The target was an AlpA family phage regulatory protein from Xanthomonas.

Target sequence: MNISIEPTAREGNARRQLSPAIRIPKVCNLIGGCGRSSLYELINRDPTFPRPFKLVPSANAPTLFLEDDVLEWLHARADAAKGQ

Starting antibody Fv, with VH and VL each numbered sequentially: VH: QVQLTESGPGLVAPSQSLSITCTVSGFSLTKYNVHWVRQPPGKGLEWLVVIYSNGLKFYNSALKSRLSISKDNSKSQVFLKMNSLQTDDTAMYYCARLDSSGYWGQGTTLTVSS VL: DIELTQSPATLSVTPGDSVSLSCRASQSVVDLLHWYQQKSHESPRLLIKYASSLMSGIPSRFSGSGSGTDFTLSINSVETEDFGMYFCQQPYSKKATFGGGTKLEIK

Co-folded model of the target and the binder:
Amino acid sequence: MNISIEPTAREGNARRQLSPAIRIPKVCNLIGGCGRSSLYELINRDPTFPRPFKLVPSANAPTLFLEDDVLEWLHARADAAKGQ
Amino acid sequence: QVQLTESGPGLVAPSQSLSITCTVSGFSLTKYNVHWVRQPPGKGLEWLVVIYSNGLKFYNSALKSRLSISKDNSKSQVFLKMNSLQTDDTAMYYCARLDSSGYWGQGTTLTVSS
Amino acid sequence: DIELTQSPATLSVTPGDSVSLSCRASQSVVDLLHWYQQKSHESPRLLIKYASSLMSGIPSRFSGSGSGTDFTLSINSVETEDFGMYFCQQPYSKKATFGGGTKLEIK
Repeated sequence: MNISIEPTAREGNARRQLSPAIRIPKVCNLIGGCGRSSLYELINRDPTFPRPFKLVPSANAPTLFLEDDVLEWLHARADAAKGQ
Repeated sequence: QVQLTESGPGLVAPSQSLSITCTVSGFSLTKYNVHWVRQPPGKGLEWLVVIYSNGLKFYNSALKSRLSISKDNSKSQVFLKMNSLQTDDTAMYYCARLDSSGYWGQGTTLTVSS
Repeated sequence: DIELTQSPATLSVTPGDSVSLSCRASQSVVDLLHWYQQKSHESPRLLIKYASSLMSGIPSRFSGSGSGTDFTLSINSVETEDFGMYFCQQPYSKKATFGGGTKLEIK
């Protein structure tokens, strides 16, 4: 969500809006540019970073994230950095 | 150059508390997570607890009521406490990074015996 | 919590045999699964990270496969130095968990 409007406290349980799924290269680009190895280390080290998923349980299936989950994580981190 | 070293009491009586220190070098506790894992003699690895670089903590559900973890980032130390020890808490206790780098301490043995 | 079930518990083989060790997760961990080797009186050694990526210095006779809930560690032509315990571990959730282990022993 690129708009600065946030839900109120009473709306905090509202279901998330539909989001496209994105692959690892786009995740890396969205968070400021990193390699696949750095992304996997971020997943391993940060319990708040979104967990990946696959549409089918196959090793060849792409590893996916919801774009809005990644953006929400990024904005939460940016907000934390400004407050520090 | 990365090292983790456990130090603890060795022998403790039942019902007492365990305190073990993990001293780390070659990395910052503000950037890496540290886990505690134990291994009873002749048995498998049992994960106990993690302290994340940001201070978040997560516990083995079966042991949560008896465990606490803390750290001192400036001293590069992680502290494990376990209360109400029984003989089946006898094990090797490791601190480790369970990230993709695979760094473990050598472990420290705890024996719980009268 | 995510449970990891390893099978078999013990695998008795002759050097030169090829073997496969199984790890099953109670829910999908995608490809976030690590394999460790532990020899007697030693700390665990990370062999394979993220299901299939071999750690530096690990012999190419080791390989890992799987995704989701079912994972396999394969050793092609077991050598005498390979006997010991093998554990899987998942870094997917906030709480790490280990499988119960497979003992690889000489027949």

All structures and binding outcomes described here were predicted by computation, and none came from an assay.

The first variant paired VL D31→L with VL K94→W, and its predicted target engagement fell far below that of the starting design, which remained the reference. In CDR-L1, D31 had hydrogen-bonded to and packed against target Y40, while K94 in CDR-L3 had rested on target P47. Leucine could not supply that bond, and tryptophan added considerable bulk. The variant had no reliable pose, and either replacement could have been responsible.

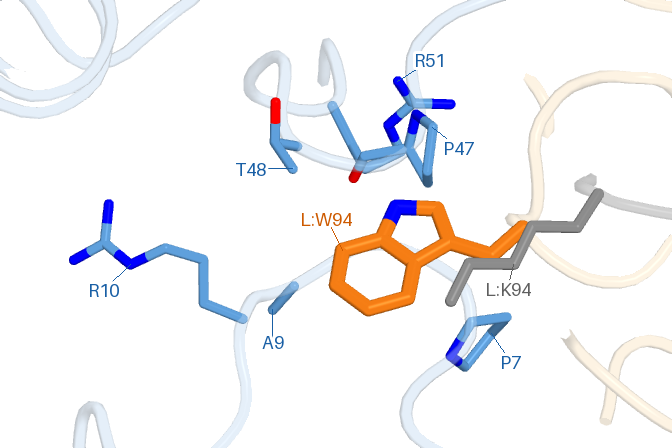
VL K94→W near target P47, T48 and R51, with the old side chain in gray, the new one in orange and target residues in blue. In every panel, a dashed line is a polar contact in that particular model; the description keeps to bonds found in a majority of the models.

The computed verdict on VH D99→Q with VL Y50→M was greatly reduced binding. D99 in CDR-H3 had only grazed target N44, but Y50 in CDR-L2 had packed on target Y40 and hydrogen-bonded to its backbone, to E41 and to N44. Methionine lacks both ring and hydroxyl, although the lost charge at VH 99 may also have mattered. No convincing complex emerged.

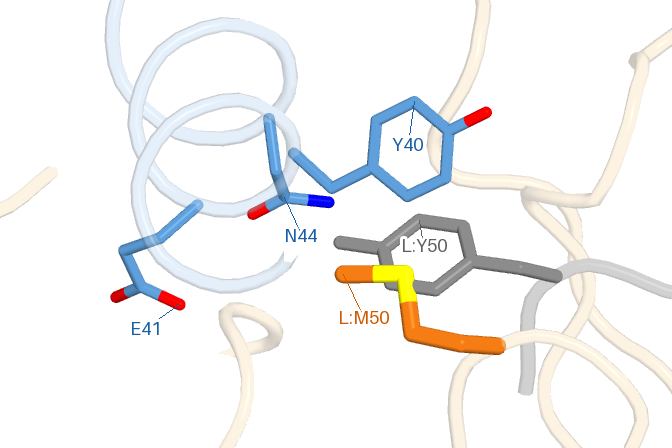
VL Y50→M beside target Y40, E41 and N44.

VH N33→L with VL K94→R was expected to lower affinity sharply. N33 in CDR-H1 had hydrogen-bonded to the backbone of target R45, which a leucine side chain cannot do. Arginine kept the charge of K94 but offered a broader tip near target P47. With the pose uncertain, the two effects could not be separated.

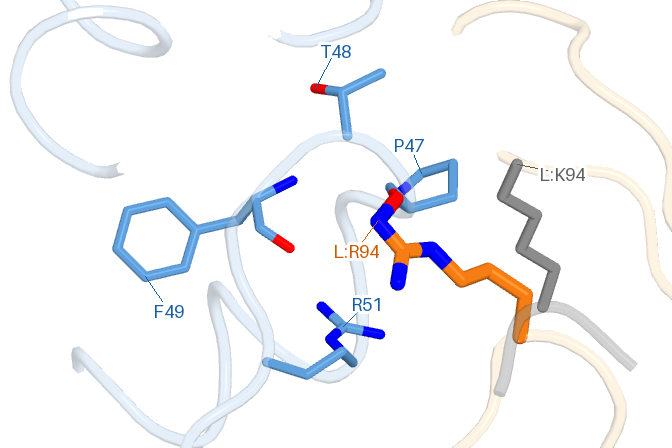
VL K94→R near target P47, T48 and R51.

VL V30→I reduced predicted engagement relative to the reference. The larger CDR-L1 side chain still packed on target P52 and also reached K54 and T63, but neighboring VL L32 lost its own contact with P52. The extra carbon may have disturbed the fit against this target loop, a reminder that touching more residues need not help.

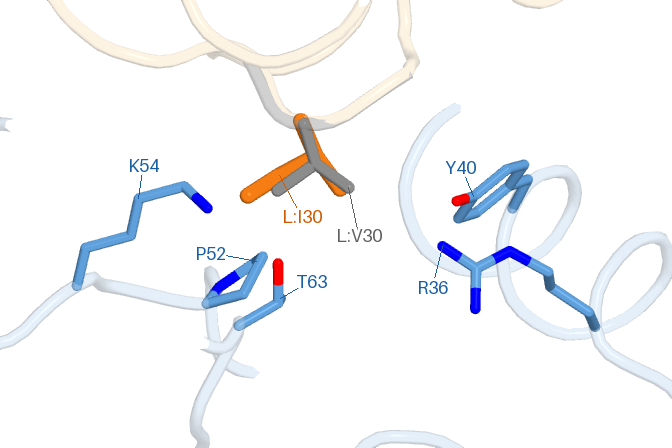
VL V30→I near target P52, K54 and T63, with the old binder laid onto the new pose.

For VH L98→M with VL Y50→L, the modelled verdict was reduced binding. Methionine in CDR-H3 brushed target N44 much as leucine had. VL L50 still packed on target Y40 but made none of the tyrosine's hydrogen bonds. That loss was a plausible cause, though the pairing left it unproven.

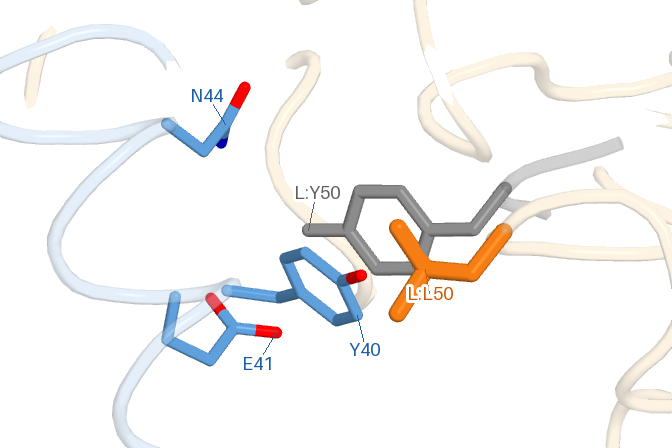
VL Y50→L beside target Y40, E41 and N44.

VH D99→E alone was expected to lower affinity greatly. The aspartate had made only marginal contact with target N44, yet lengthening it by one carbon left no dependable pose. Its contacts did not explain this. Perhaps the short side chain supported the shape of CDR-H3, which would also fit the earlier result with glutamine.

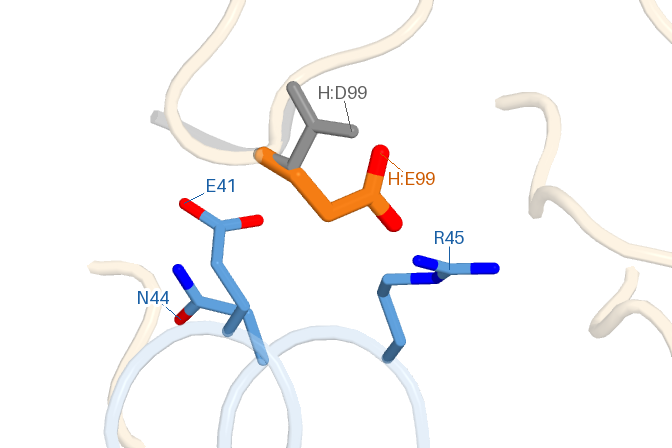
VH D99→E near target E41, N44 and R45.

The predicted effect of VL P91→D was improved engagement, and this variant became the reference. Proline in CDR-L3 had scarcely reached target N44 and R51, whereas aspartate hydrogen-bonded to N44. The backbone of VH L98 also gained a bond to N44, while VL Y50 lost its bond to target E41. A carboxylate is a good acceptor for an asparagine amide, and holding N44 from both chains probably outweighed the loss.

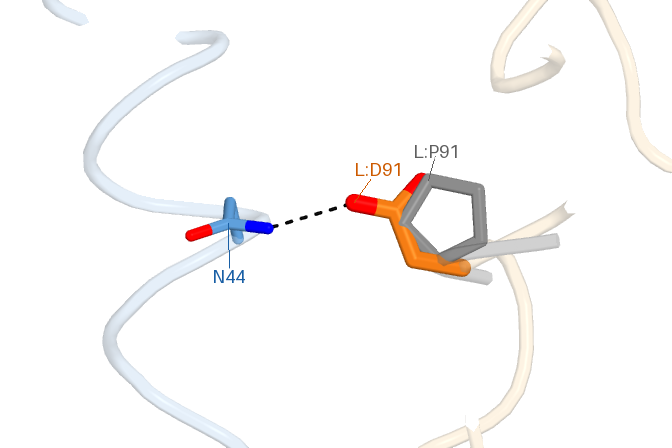
VL P91→D beside target N44.

The computed verdict on VH L98→H was essentially unchanged binding, and the reference kept its leucine. The backbone hydrogen bond to target N44 gave way to a glancing contact. Evidently that bond was dispensable here, or its loss was offset in a way the contacts did not show.

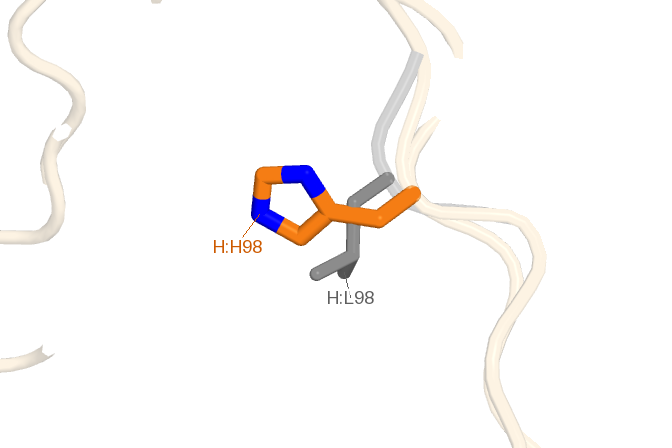
VH L98→H, with no target residue close enough to be drawn.

VL D31→Y was expected to weaken affinity severely. In the current reference, D31 formed a salt bridge with target R36 as well as bonding to and packing on Y40. The variant could not be placed with confidence. Tyrosine, like the leucine tried earlier, is larger and uncharged, suggesting that this part of the target helix preferred a compact acid.

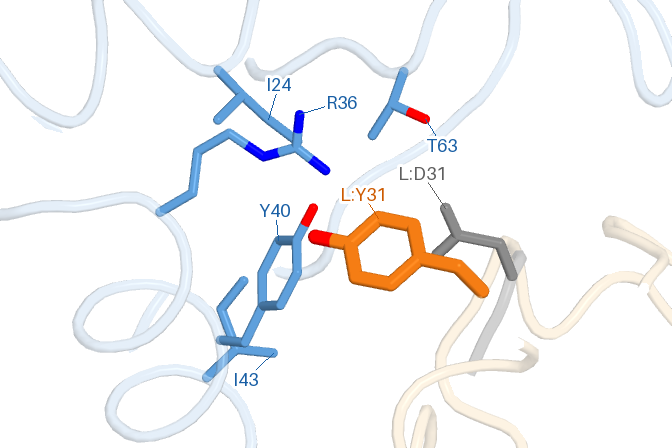
VL D31→Y near target R36, Y40 and I43.

With VH Y52→L and VL L32→V, predicted engagement dropped far below the reference. Y52 in CDR-H2 had packed on target R45 and P47, and L32 had lain against target Y40 and P52. Both replacements shortened a packing side chain and may have left gaps, but without a trustworthy pose neither could be singled out.

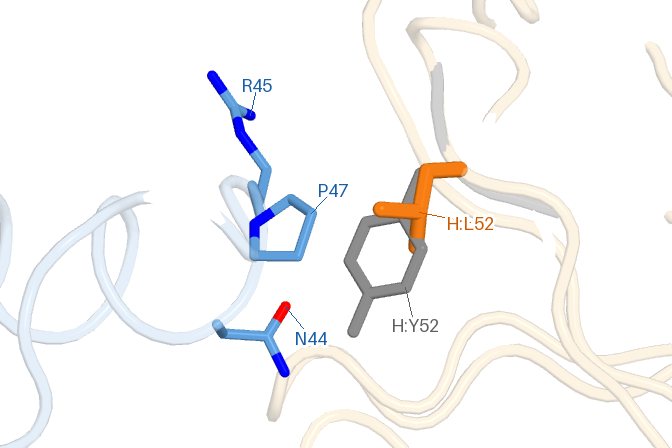
VH Y52→L near target N44, R45 and P47, with the variant laid onto the earlier design's pose.

The modelled verdict on VH K31→S with VL M55→L was improved binding, and both were carried into the new reference. VH 31 in CDR-H1 only skimmed target R45 before and after, and VL 55 in CDR-L2 had no persistent target contact in either form. Removing a positive charge near an arginine may have eased repulsion, but the contacts did not account for the gain, and neither replacement was tested alone.

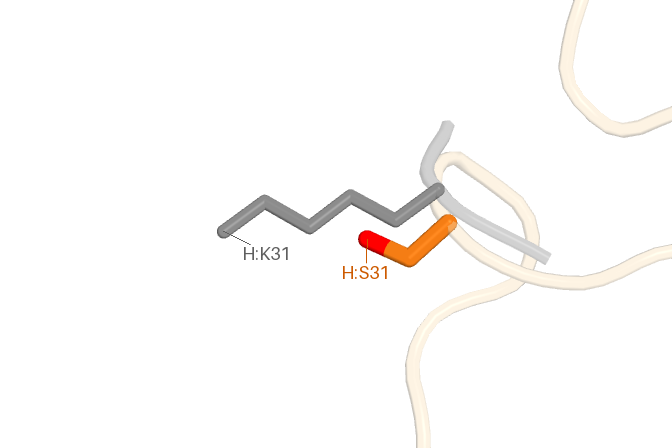
VH K31→S, with no target residue near enough to appear.

VL S93→M was expected to leave affinity about intact and was not adopted. Serine in CDR-L3 had hardly met target R51, whereas methionine packed against it. The added contact apparently offered little, perhaps because holding a flexible side chain still has a cost of its own.

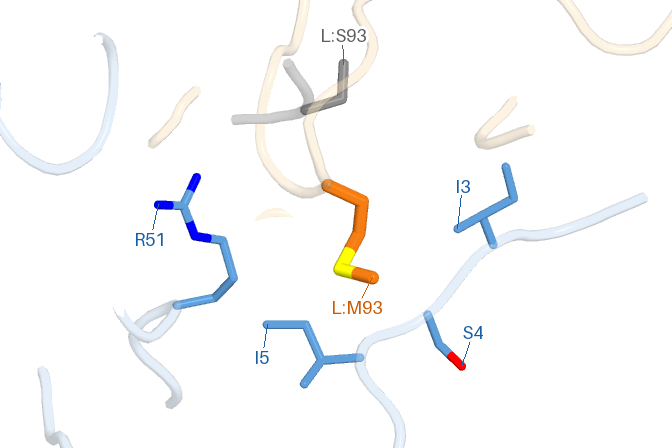
VL S93→M near target R51 and I3, S4 and I5.

Combining VH Y32→N with VL D31→Y greatly reduced predicted engagement. Y32 in CDR-H1 had been packing on and hydrogen-bonding to target R45, and VL D31 had held target R36 and Y40. No credible binding arrangement was found. Since D31→Y had already done comparable damage alone, this variant said little about VH 32.

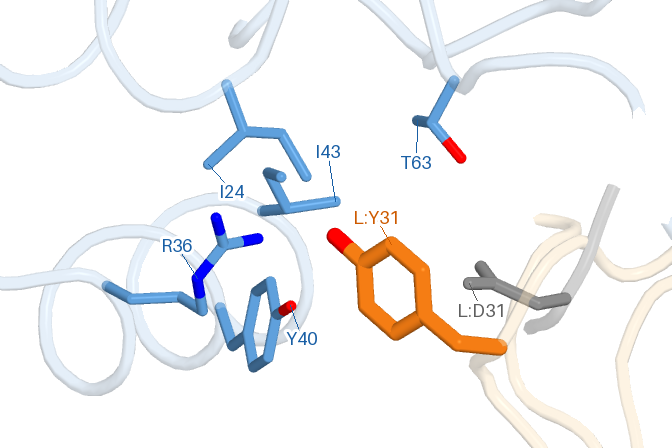
VL D31→Y, one of the paired replacements, near target R36, Y40 and I43.

For VH L98→R, the computed verdict was reduced binding. The backbone bond to target N44 survived, and VH S100 gained hydrogen bonds to target E41, but VH D99 also came close to E41. Repulsion between those acids may have outweighed the new bonds. As histidine had been tolerated, the trouble was probably specific to arginine's length or charge.

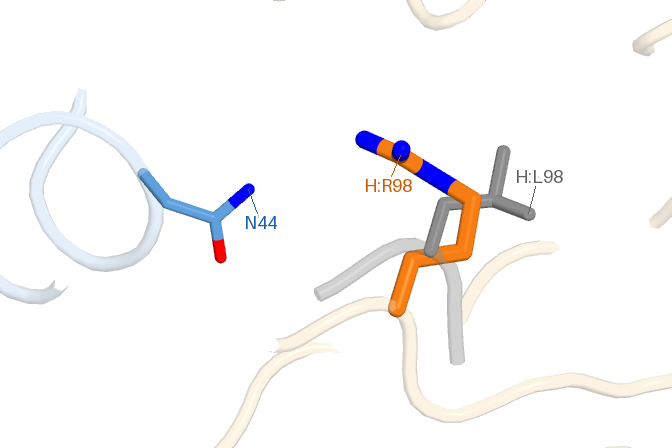
VH L98→R beside target N44.

VH N33→R was expected to lower affinity substantially. Arginine gave up the bond to the backbone of target R45, instead packing on N44 and bonding to its backbone and side chain, while VH L56 gained contact with target P47. These contacts evidently did not compensate. Together with the earlier leucine variant, this suggested that the site needed a short polar side chain able to meet the R45 backbone.

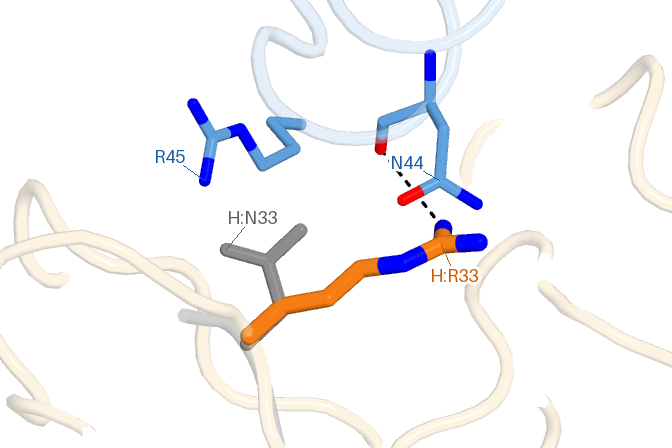
VH N33→R beside target N44 and R45.

The predicted effect of VH F58→W with VL Y50→F was reduced engagement. Tryptophan in CDR-H2 still packed on target P47, phenylalanine still packed on target Y40, and VL L32 gained contact with target I43. By this stage Y50 showed only packing in the reference, so no lost hydrogen bond explained the decline. Either the larger ring or the missing hydroxyl might have contributed.

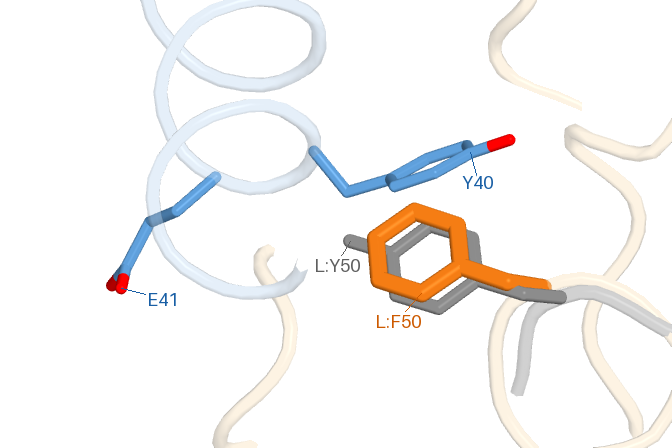
VL Y50→F beside target Y40 and E41.

The best design overall carried VH K31→S, VL M55→L and VL P91→D. It was predicted to bind far better than the starting design, with moderate confidence in the modelled interface.

Final sequence: VH: QVQLTESGPGLVAPSQSLSITCTVSGFSLTSYNVHWVRQPPGKGLEWLVVIYSNGLKFYNSALKSRLSISKDNSKSQVFLKMNSLQTDDTAMYYCARLDSSGYWGQGTTLTVSS VL: DIELTQSPATLSVTPGDSVSLSCRASQSVVDLLHWYQQKSHESPRLLIKYASSLLSGIPSRFSGSGSGTDFTLSINSVETEDFGMYFCQQDYSKKATFGGGTKLEIK

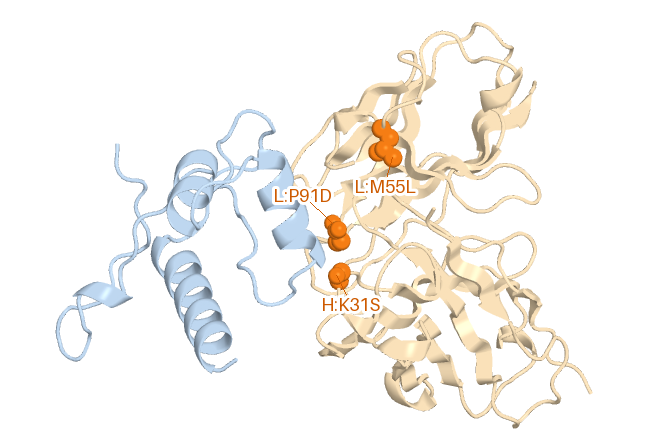
The whole final complex, with the target in pale blue, the binder in pale orange and side chains that differ from the start as orange spheres.

The predictions favored short polar side chains matched to the target helix: aspartate at VL 31 for R36 and Y40, aspartate at VL 91 for N44, and asparagine at VH 33 for the R45 backbone. They also favored keeping VH D99, despite its slight contact, and the pair VH S31 and VL L55.

Around these lay mostly aromatic and aliphatic packing. VL Y50 and L32 covered target Y40, VH Y32 and Y52 met R45, and VH Y52, VH F58 and VL K94 surrounded P47. VL V30, L32 and Y92 held the loop around target P52, with Y92 also bonding to its backbone. Much of this packing was altered only in paired replacements, so its individual requirements remained less certain.

The predictions argued against losing the acid at VL 31, enlarging VL V30, lengthening VH D99, or placing arginine at VH 33 or 98. Every variant that replaced VL Y50 also fared worse, though always with a second change. Overall, they favored a close, chemically matched fit over longer side chains that simply reached more of the target.